Engineer: A loop glutamine sits amid this site on an Actinomycetes DUF6194 domain-containing protein.

The target is: MTMAEITGFVADLDGVLTVRPGPDDGSPEISWGDTYFFYAPDGAVPTATQPFATLVTKNHPGDELSRLDRPDTFRLNVGAGRDAFAAATGRAPREAVPDDDTTDPGAVDTLIAHPVYGSLGWLAVVDPGPRTERAVRELLRTAHHLARARHERRAHTAPSGVITDR

The starting antibody Fv is: VH: EVQLVQSGAEVKKPGSSVKVSCKASGGTFKNYAISWVRQAPGQGLEWMGAIIPMDDATNYAQKFQGRVTITADESTSTAYMELSSLRSEDTAVYYCARGWSFSKPLEYWGQGTLVTVSS VL: NFMLTQPHSVSESPGKTVTISCTRSSGSIKLASVQWYQQRPGSAPTTVIYEANKPASGVPDRFSGSIDSSSNSASLTISGLKTEDEADYYCQSTEIGYFDFVFGGGTKLTVL

Co-folded model of the target and the binder:
């Protein structure tokens, strides 16, 4: 799957805002070429939530194990929740990585725990292809569903500092 | 209202471990992130890591990876931070703080726990 | 990783206005939440501004926050300075897609 195909798939989901940092918006150059997917049905970039999925196109400080500086290489990152993480990895997000785990964080078309945020339940795929395409579509739908649910829950609570049920 | 009450001051030898507790009252404990932040004498705030008990999820600052363990006991609404292989530069006040998620402010802070590491 | 850079100290007279800057080294400050904390000597920090420009509960209206996207910076502005505002002030942010909390180095505010 290309970045354009992933972006098109995610953009067709209800209430998705796609954000692409670039030279004309004041963002730092290291972020250019990345894509952030938010559930934001009002069309405004949320400041109180993280995106539910991202496309990253280069190494960032502290996140270099996927070797994204290779030509035409990107990583899809997906926050699809604890159950999806366990189904993909065989463990809970905070459980220790097995001693015999030889997973290469830079292997292409391979569903992996996020190299930095696997302990938060995030999954990743470098250069998704035929082996991961079905899983990627399912994970993106799951992450979108969870992001929408979080957004609807927030819409029924008081602003920060007070949380009330309705 | 939310209150975070931490365990008392400790004096430790280099090479030992310390475990600081943070008991939360008010609200649903498991739904919030509990962060640990330290402050060496005369220095700024340094985030060490956090736990979200509901998600069984932890996140550690890279500087502390391998030395810090953050846990929670939902039955007592208590979070714990354990720092191993202590050195003199680990002398600091250790705070717990609660936020709604990793992207939200640290809304409530514990009183701090002084840990002194000296021979 | 990114850094948040604050001036080491600022001073101003009672009744005047002070602005404390917080410049982000990489990643867009506009795309991430920015918080400001006040710490008086011997006390735990308290939140004064969250989400860049929202005052925390009980914080006076003379505390305000803002973002300047062109300089990739946030600012805390305190008008009508009082001697009780003398404290250390820390900004804090995250990066979109990254979950670490990053604090600025802190600014000592002296009210003369």
């Amino acid at each position: 799957m290309t970045m354009a195909e992933i972006t098109g798939f995610v953009a067709d989901l209800d209430g998705v805002l796609t954000v692409r940092p670039g030279p004309d918006d004041g963002s730092p150059e290291i972020s250019w070429g990345d894509t952030y997917f938010f559930y934001a049905p009002d069309g405004a970039v949320p400041t109180a939530t993280q995106p539910f999925a991202t496309l990253v196109t280069k190494n960032h400080p502290g996140d270099e194990l996927s070797r994204l500086d290779r030509p035409d290489t990107f990583r899809l990152n997906v926050g699809a929740g604890r159950d999806a993480f366990a189904a993909a990895t065989g463990r809970a997000p905070r459980e220790a990585v097995p001693d015999d785990d030889t997973t290469d964080p830079g292997a292409v078309d391979t569903l992996i725990a996020h190299p930095v945020y696997g302990s938060l339940g995030w999954l990743a795929v470098v250069d998704p292809g035929p082996r991961t395409e079905r899983a990627v579509r399912e994970l993106l739908r799951t992450a979108h569903h969870l992001a929408r649910a979080r957004h609807e829950r927030r819409a029924h609570t008081a602003p920060s500092g007070v949380i009330t049920d309705r | 209202e939310v209150q975070l009450v931490q365990s008392g001051a400790e004096v430790k030898k280099p090479g030992s471990s310390v475990k600081v507790s943070c008991k939360a009252s008010g609200g649903t404990f498991k739904n919030y992130a509990i962060s640990w932040v330290r402050q060496a004498p005369g220095q700024g705030l340094e985030w060490m890591g956090a736990i979200i008990p509901m998600d069984d999820a932890t996140n550690y600052a890279q500087k502390f990876q391998g030395r810090v363990t953050i846990t929670a006991d939902e039955s007592t609404s208590t979070a714990y931070m354990e720092l191993s292989s202590l050195r003199s530069e680990d002398t600091a006040v250790y705070y717990c703080a609660r936020g709604w998620s990793f992207s939200k402010p640290l809304e409530y802070w514990g009183q701090g726990t002084l840990v002194t590491v000296s021979s | 990783n990114f850094m948040l850079t604050q001036p080491h100290s600022v001073s101003e007279s009672p009744g005047k206005t002070v602005t404390i800057s917080c410049t982000r080294s990489s990643g867009s400050i506009k795309l991430a939440s920015v918080q400001w904390y006040q710490q008086r000597p011997g006390s735990a920090p308290t939140t004064v501004i969250y989400e860049a420009n929202k005052p925390a509960s009980g914080v006076p209206d003379r505390f305000s926050g803002s973002i300047d996207s062109s300089s990739n910076s946030a600012s805390l502005t305190i008008s009508g300075l009082k001697t009780e505002d003398e404290a250390d002030y820390y900004c804090q942010s995250t990066e979109i897609g990254y979950f670490d909390f990053v604090f600025g180095g802190g600014t000592k505010l002296t009210v003369l």

What meets that glutamine?

Analyst: Target Q50 hydrogen-bonds with the light-chain CDR-L3 backbone. Every structure and binding effect here is computed rather than measured. Numbering is sequential along each chain, and residues without a heavy-chain or light-chain label are the target's.

Engineer: The first step is heavy-chain D55W, in CDR-H2, where the aspartate grazes R82 and P93. What happens?

Analyst: It is predicted to bind far worse, so the start remains the incumbent, our best design so far. No reliable pose emerges, but a bulky indole may not fit here.

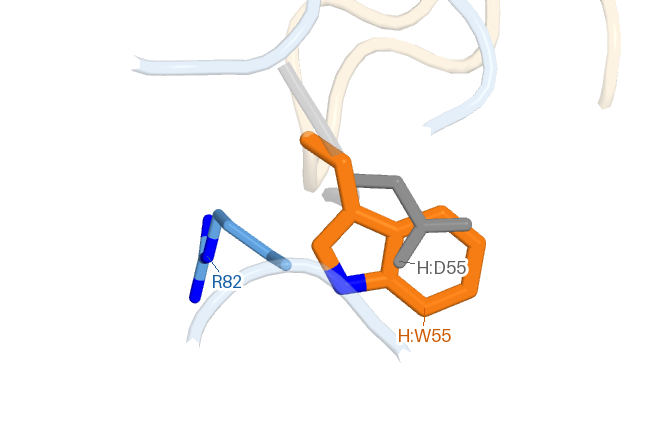
Heavy-chain D55W, laid onto the earlier pose near R82, with the old side chain gray, the new orange and the target blue. Each close-up shows one of several predicted models, with close polar atoms joined by dashes; only those that persist from model to model count as bonds in the text.

Engineer: And heavy-chain A57L, in the same loop? The alanine rests against L120.

Analyst: Predicted binding hardly moves, so alanine stays. Leucine reaches P93 as well, apparently too small a gain to matter.

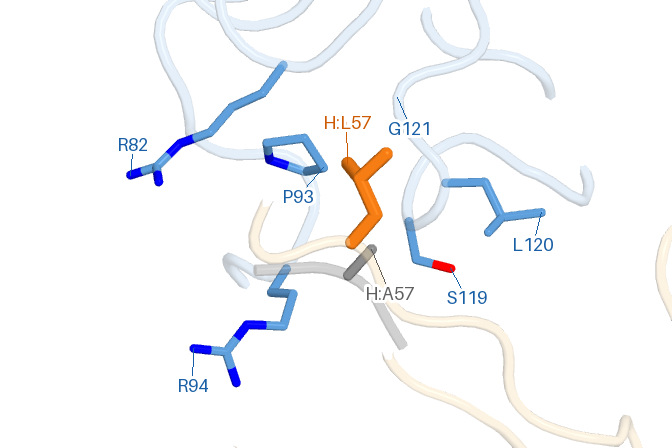
Heavy-chain A57L among R82, P93 and L120.

Engineer: What about heavy-chain S101E? That CDR-H3 serine has no lasting target contact.

Analyst: It far outperforms the start in silico and becomes the incumbent. The glutamate only brushes A48, T49, R150 and R154, so the likely benefit is negative charge near the helical arginines, though contacts also change elsewhere.

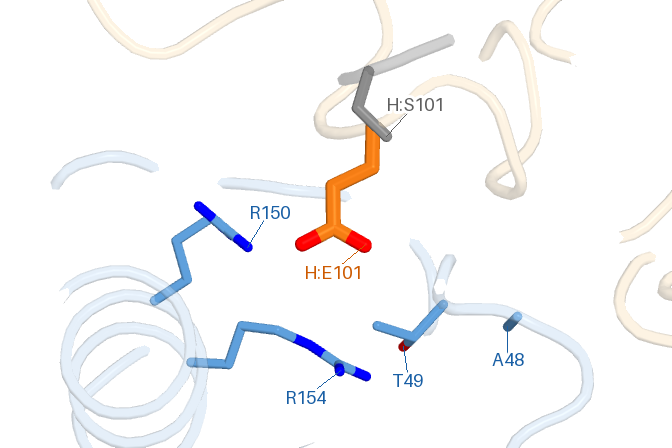
Heavy-chain S101E near A48, T49, R150 and R154.

Engineer: On that background, how does heavy-chain A57L fare, again replacing the alanine against L120?

Analyst: It is predicted to stabilize the complex and is carried forward. The pose shifts, leucine lies against R82, P93 and L120, and heavy-chain D55 gains a salt bridge to R82. An edit's value seems to depend on its background.

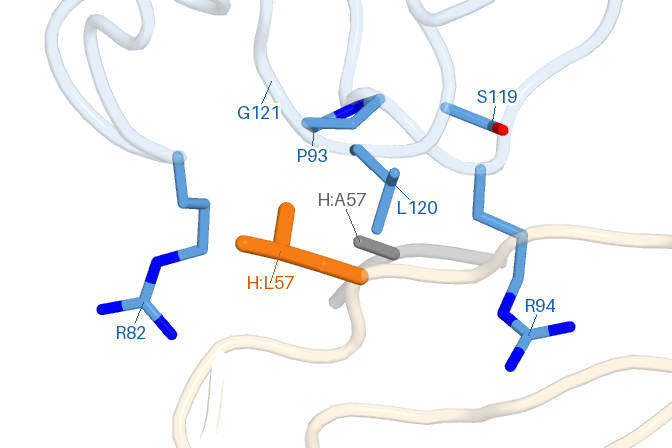
Heavy-chain A57L with R82, P93, R94 and L120.

Engineer: Light-chain G97Y changes a CDR-L3 glycine whose backbone hydrogen-bonds to Q50. The result?

Analyst: It underperforms badly in silico. Tyrosine meets Y36, but this position's bond to Q50 disappears. The loop probably needs glycine's small size or flexibility to present its backbone.

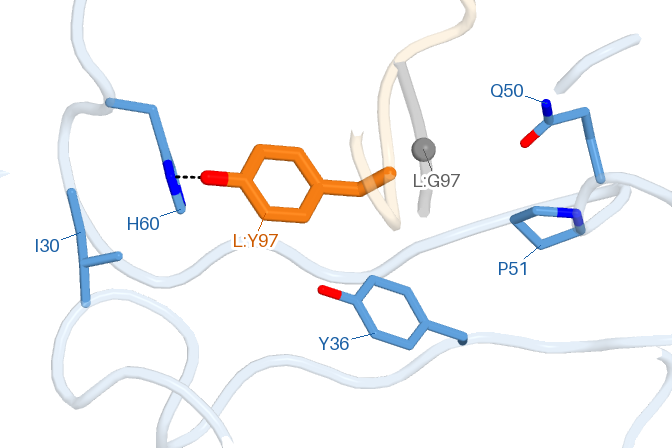
Light-chain G97Y beside Y36, Q50 and P51.

Engineer: What of heavy-chain L57I, where leucine touches R82, P93 and L120?

Analyst: Predicted binding is far worse. Isoleucine keeps P93 and L120 but loses R82, and heavy-chain D55 loses its salt bridge. Branching closer to the backbone may spoil the fit around that arginine.

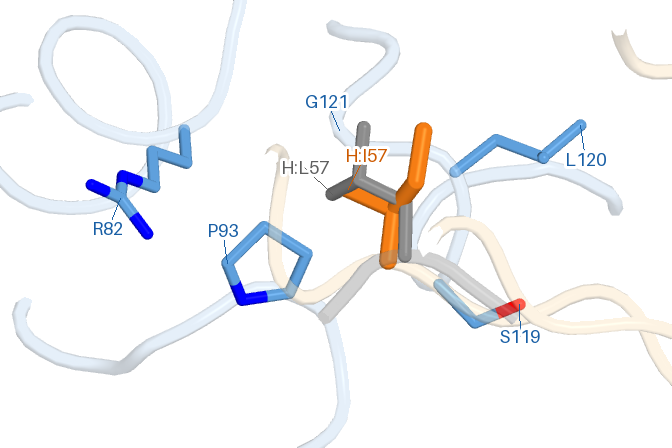
Heavy-chain L57I among R82, P93 and L120.

Engineer: In CDR-H1, heavy-chain N31S replaces an asparagine that lies against R153 and hydrogen-bonds to it. Any effect?

Analyst: It ties with the incumbent in silico and is not kept. Serine only skims R153, which suggests that bond contributes little.

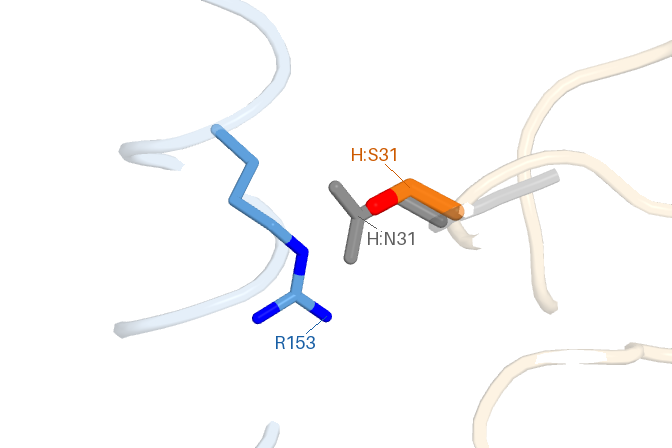
Heavy-chain N31S beside R153.

Engineer: The next step is light-chain D100G, in CDR-L3. The aspartate just grazes Y117.

Analyst: That is predicted to destabilize the complex. Glycine makes no lasting contact, and heavy-chain F102 loses its backbone bond with Q50. The aspartate may support the neighboring loops, though its own target contacts don't explain the result.

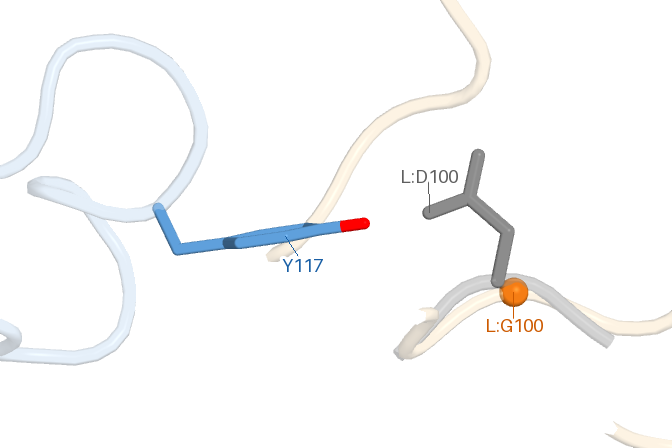
Light-chain D100G near Y117.

Engineer: And heavy-chain I51V, at a CDR-H2 isoleucine that scarcely reaches R94?

Analyst: Predicted binding is about level, and the incumbent stands. Valine brushes R94 too, so the missing methyl group seems unimportant.

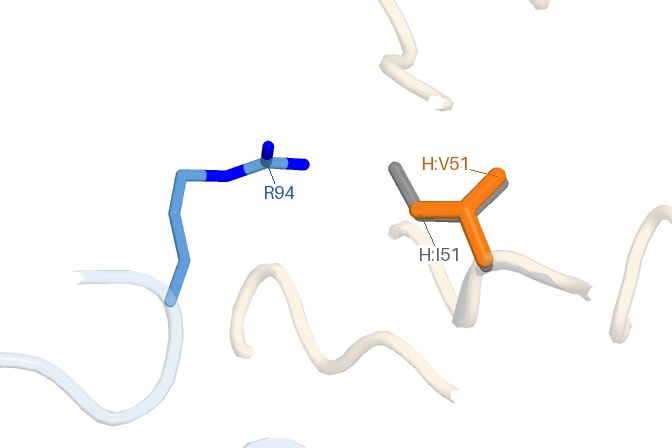
Heavy-chain I51V near R94.

Engineer: Heavy-chain W100L swaps a CDR-H3 tryptophan lying against R154 and T157. How does it compare?

Analyst: The variant underperforms in silico. Leucine retains R154 but not T157, and heavy-chain E101 trades its R153 salt bridge for ones to R150 and R154. The broad ring probably covers this helix better.

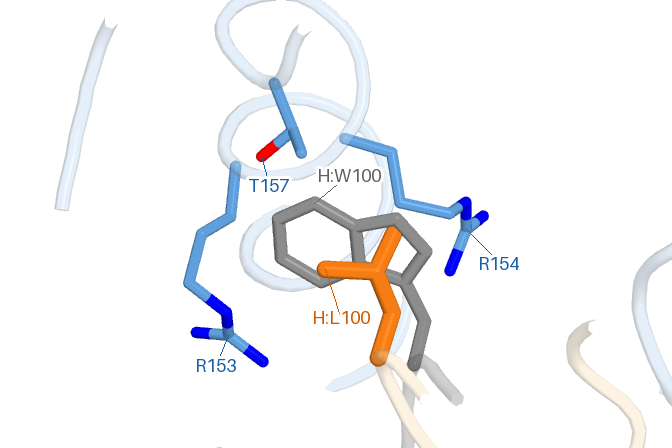
Heavy-chain W100L with R153, R154 and T157.

Engineer: What does heavy-chain D55E do? The aspartate now sits against R82 in a salt bridge.

Analyst: It makes little predicted difference, so aspartate stays. Glutamate still leans on R82 and hydrogen-bonds to its backbone, perhaps offsetting the lost bridge. Either acid seems to fit where tryptophan does not.

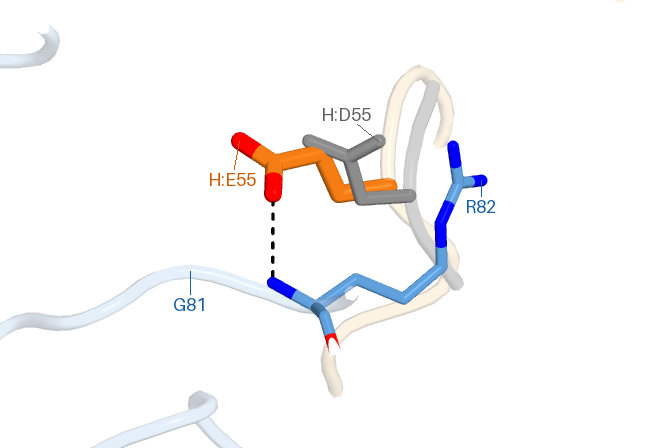
Heavy-chain D55E beside G81 and R82.

Engineer: Consider heavy-chain E101F. In the incumbent, the glutamate contacts R150, forms a salt bridge with R153 and bonds to R154 through its backbone.

Analyst: The complex is predicted to be strongly destabilized. Phenylalanine merely grazes Q50, and neighboring heavy-chain bonds to Q50 and A48 vanish. Like serine, it lacks the charge these arginines appear to favor.

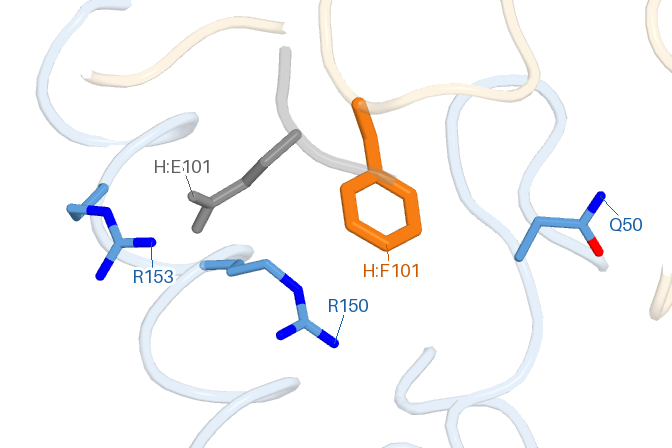
Heavy-chain E101F with Q50, R150 and R153.

Engineer: How about light-chain Y98K? This CDR-L3 tyrosine touches H60, D63 and Y117, and its backbone bonds to Q50.

Analyst: The two are comparable in silico, so tyrosine remains. Lysine keeps the Q50 bond, contacts Y117 and hydrogen-bonds to H60, suggesting the ring is replaceable.

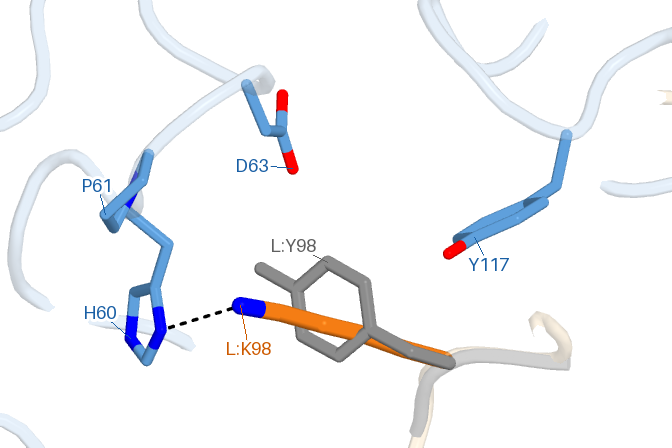
Light-chain Y98K among H60, D63 and Y117.

Engineer: Heavy-chain S103D alters a CDR-H3 serine that hydrogen-bonds to the A48 backbone. What follows?

Analyst: It is predicted to bind worse. Aspartate bonds to the Q50 backbone instead, and heavy-chain D55 loses its hold on R82. Unlike serine's hydroxyl, a carboxylate cannot donate a hydrogen bond, which may force the loop to resettle.

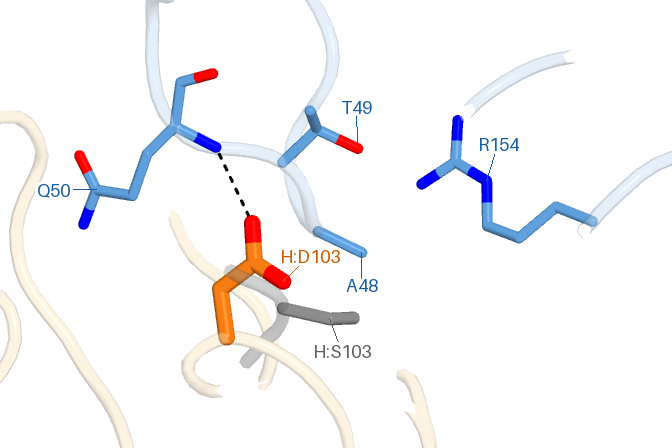
Heavy-chain S103D near A48, Q50 and R154.

Engineer: And light-chain Y98Q, at the tyrosine against H60, D63 and Y117?

Analyst: Predicted binding is essentially unchanged, and the incumbent stays. Glutamine gives up that packing but retains the backbone bond to Q50. As with lysine, the backbone seems to be what counts.

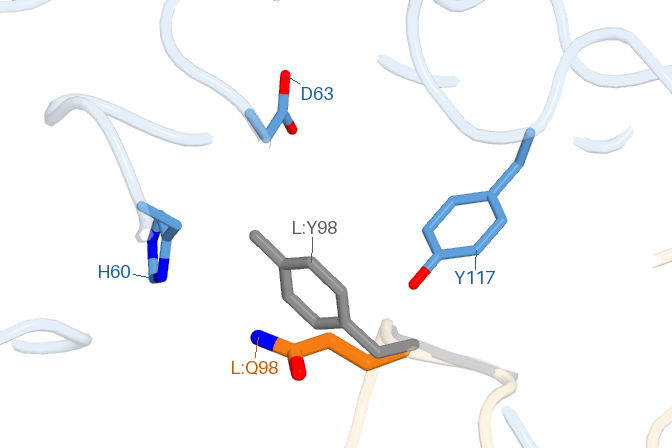
Light-chain Y98Q among H60, D63 and Y117.

Engineer: What about heavy-chain P105M, where a CDR-H3 proline rests on A48?

Analyst: It is roughly neutral in silico and is not adopted. Methionine finds no stable contact, while heavy-chain K104 picks up T49, possibly compensating.

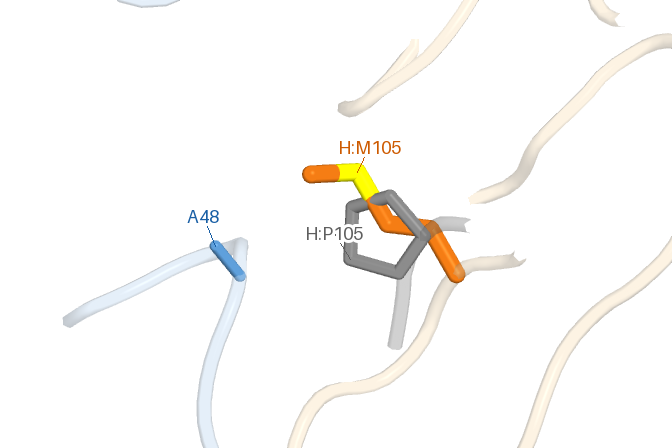
Heavy-chain P105M near A48.

Engineer: Which design comes out best overall?

Analyst: The one carrying heavy-chain S101E and heavy-chain A57L. It is predicted to bind far better than the start, with a confidently modelled interface.

Its sequence is: VH: EVQLVQSGAEVKKPGSSVKVSCKASGGTFKNYAISWVRQAPGQGLEWMGAIIPMDDLTNYAQKFQGRVTITADESTSTAYMELSSLRSEDTAVYYCARGWEFSKPLEYWGQGTLVTVSS VL: NFMLTQPHSVSESPGKTVTISCTRSSGSIKLASVQWYQQRPGSAPTTVIYEANKPASGVPDRFSGSIDSSSNSASLTISGLKTEDEADYYCQSTEIGYFDFVFGGGTKLTVL

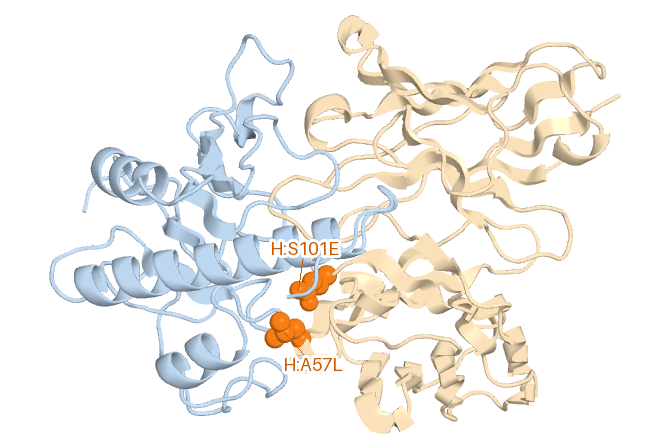
The whole complex, with the target pale blue, the binder pale orange and the side chains changed from the start as orange spheres.

Engineer: So what does this target want from a binder?

Analyst: The predictions favor acids facing its arginines, with well-shaped packing alongside. At the helix bearing R150, R153 and R154, that means glutamate at heavy-chain 101 and tryptophan at heavy-chain 100. Around R82, it means either acid at heavy-chain 55 and leucine at heavy-chain 57. The loop from A48 to Q50 favors small hydrogen-bonding partners: light-chain G97 through its backbone and heavy-chain S103 through its hydroxyl.

Heavy-chain D56 pairs with R94, and light-chain F99 nestles among Y117, L120 and W122, though no step tests either. Heavy-chain 31, 51 and 105 and light-chain 98 tolerate the replacements tried.

The predictions argue against aromatic bulk at heavy-chain 55, heavy-chain 101 or light-chain 97, isoleucine at heavy-chain 57, aspartate at heavy-chain 103 and glycine at light-chain 100.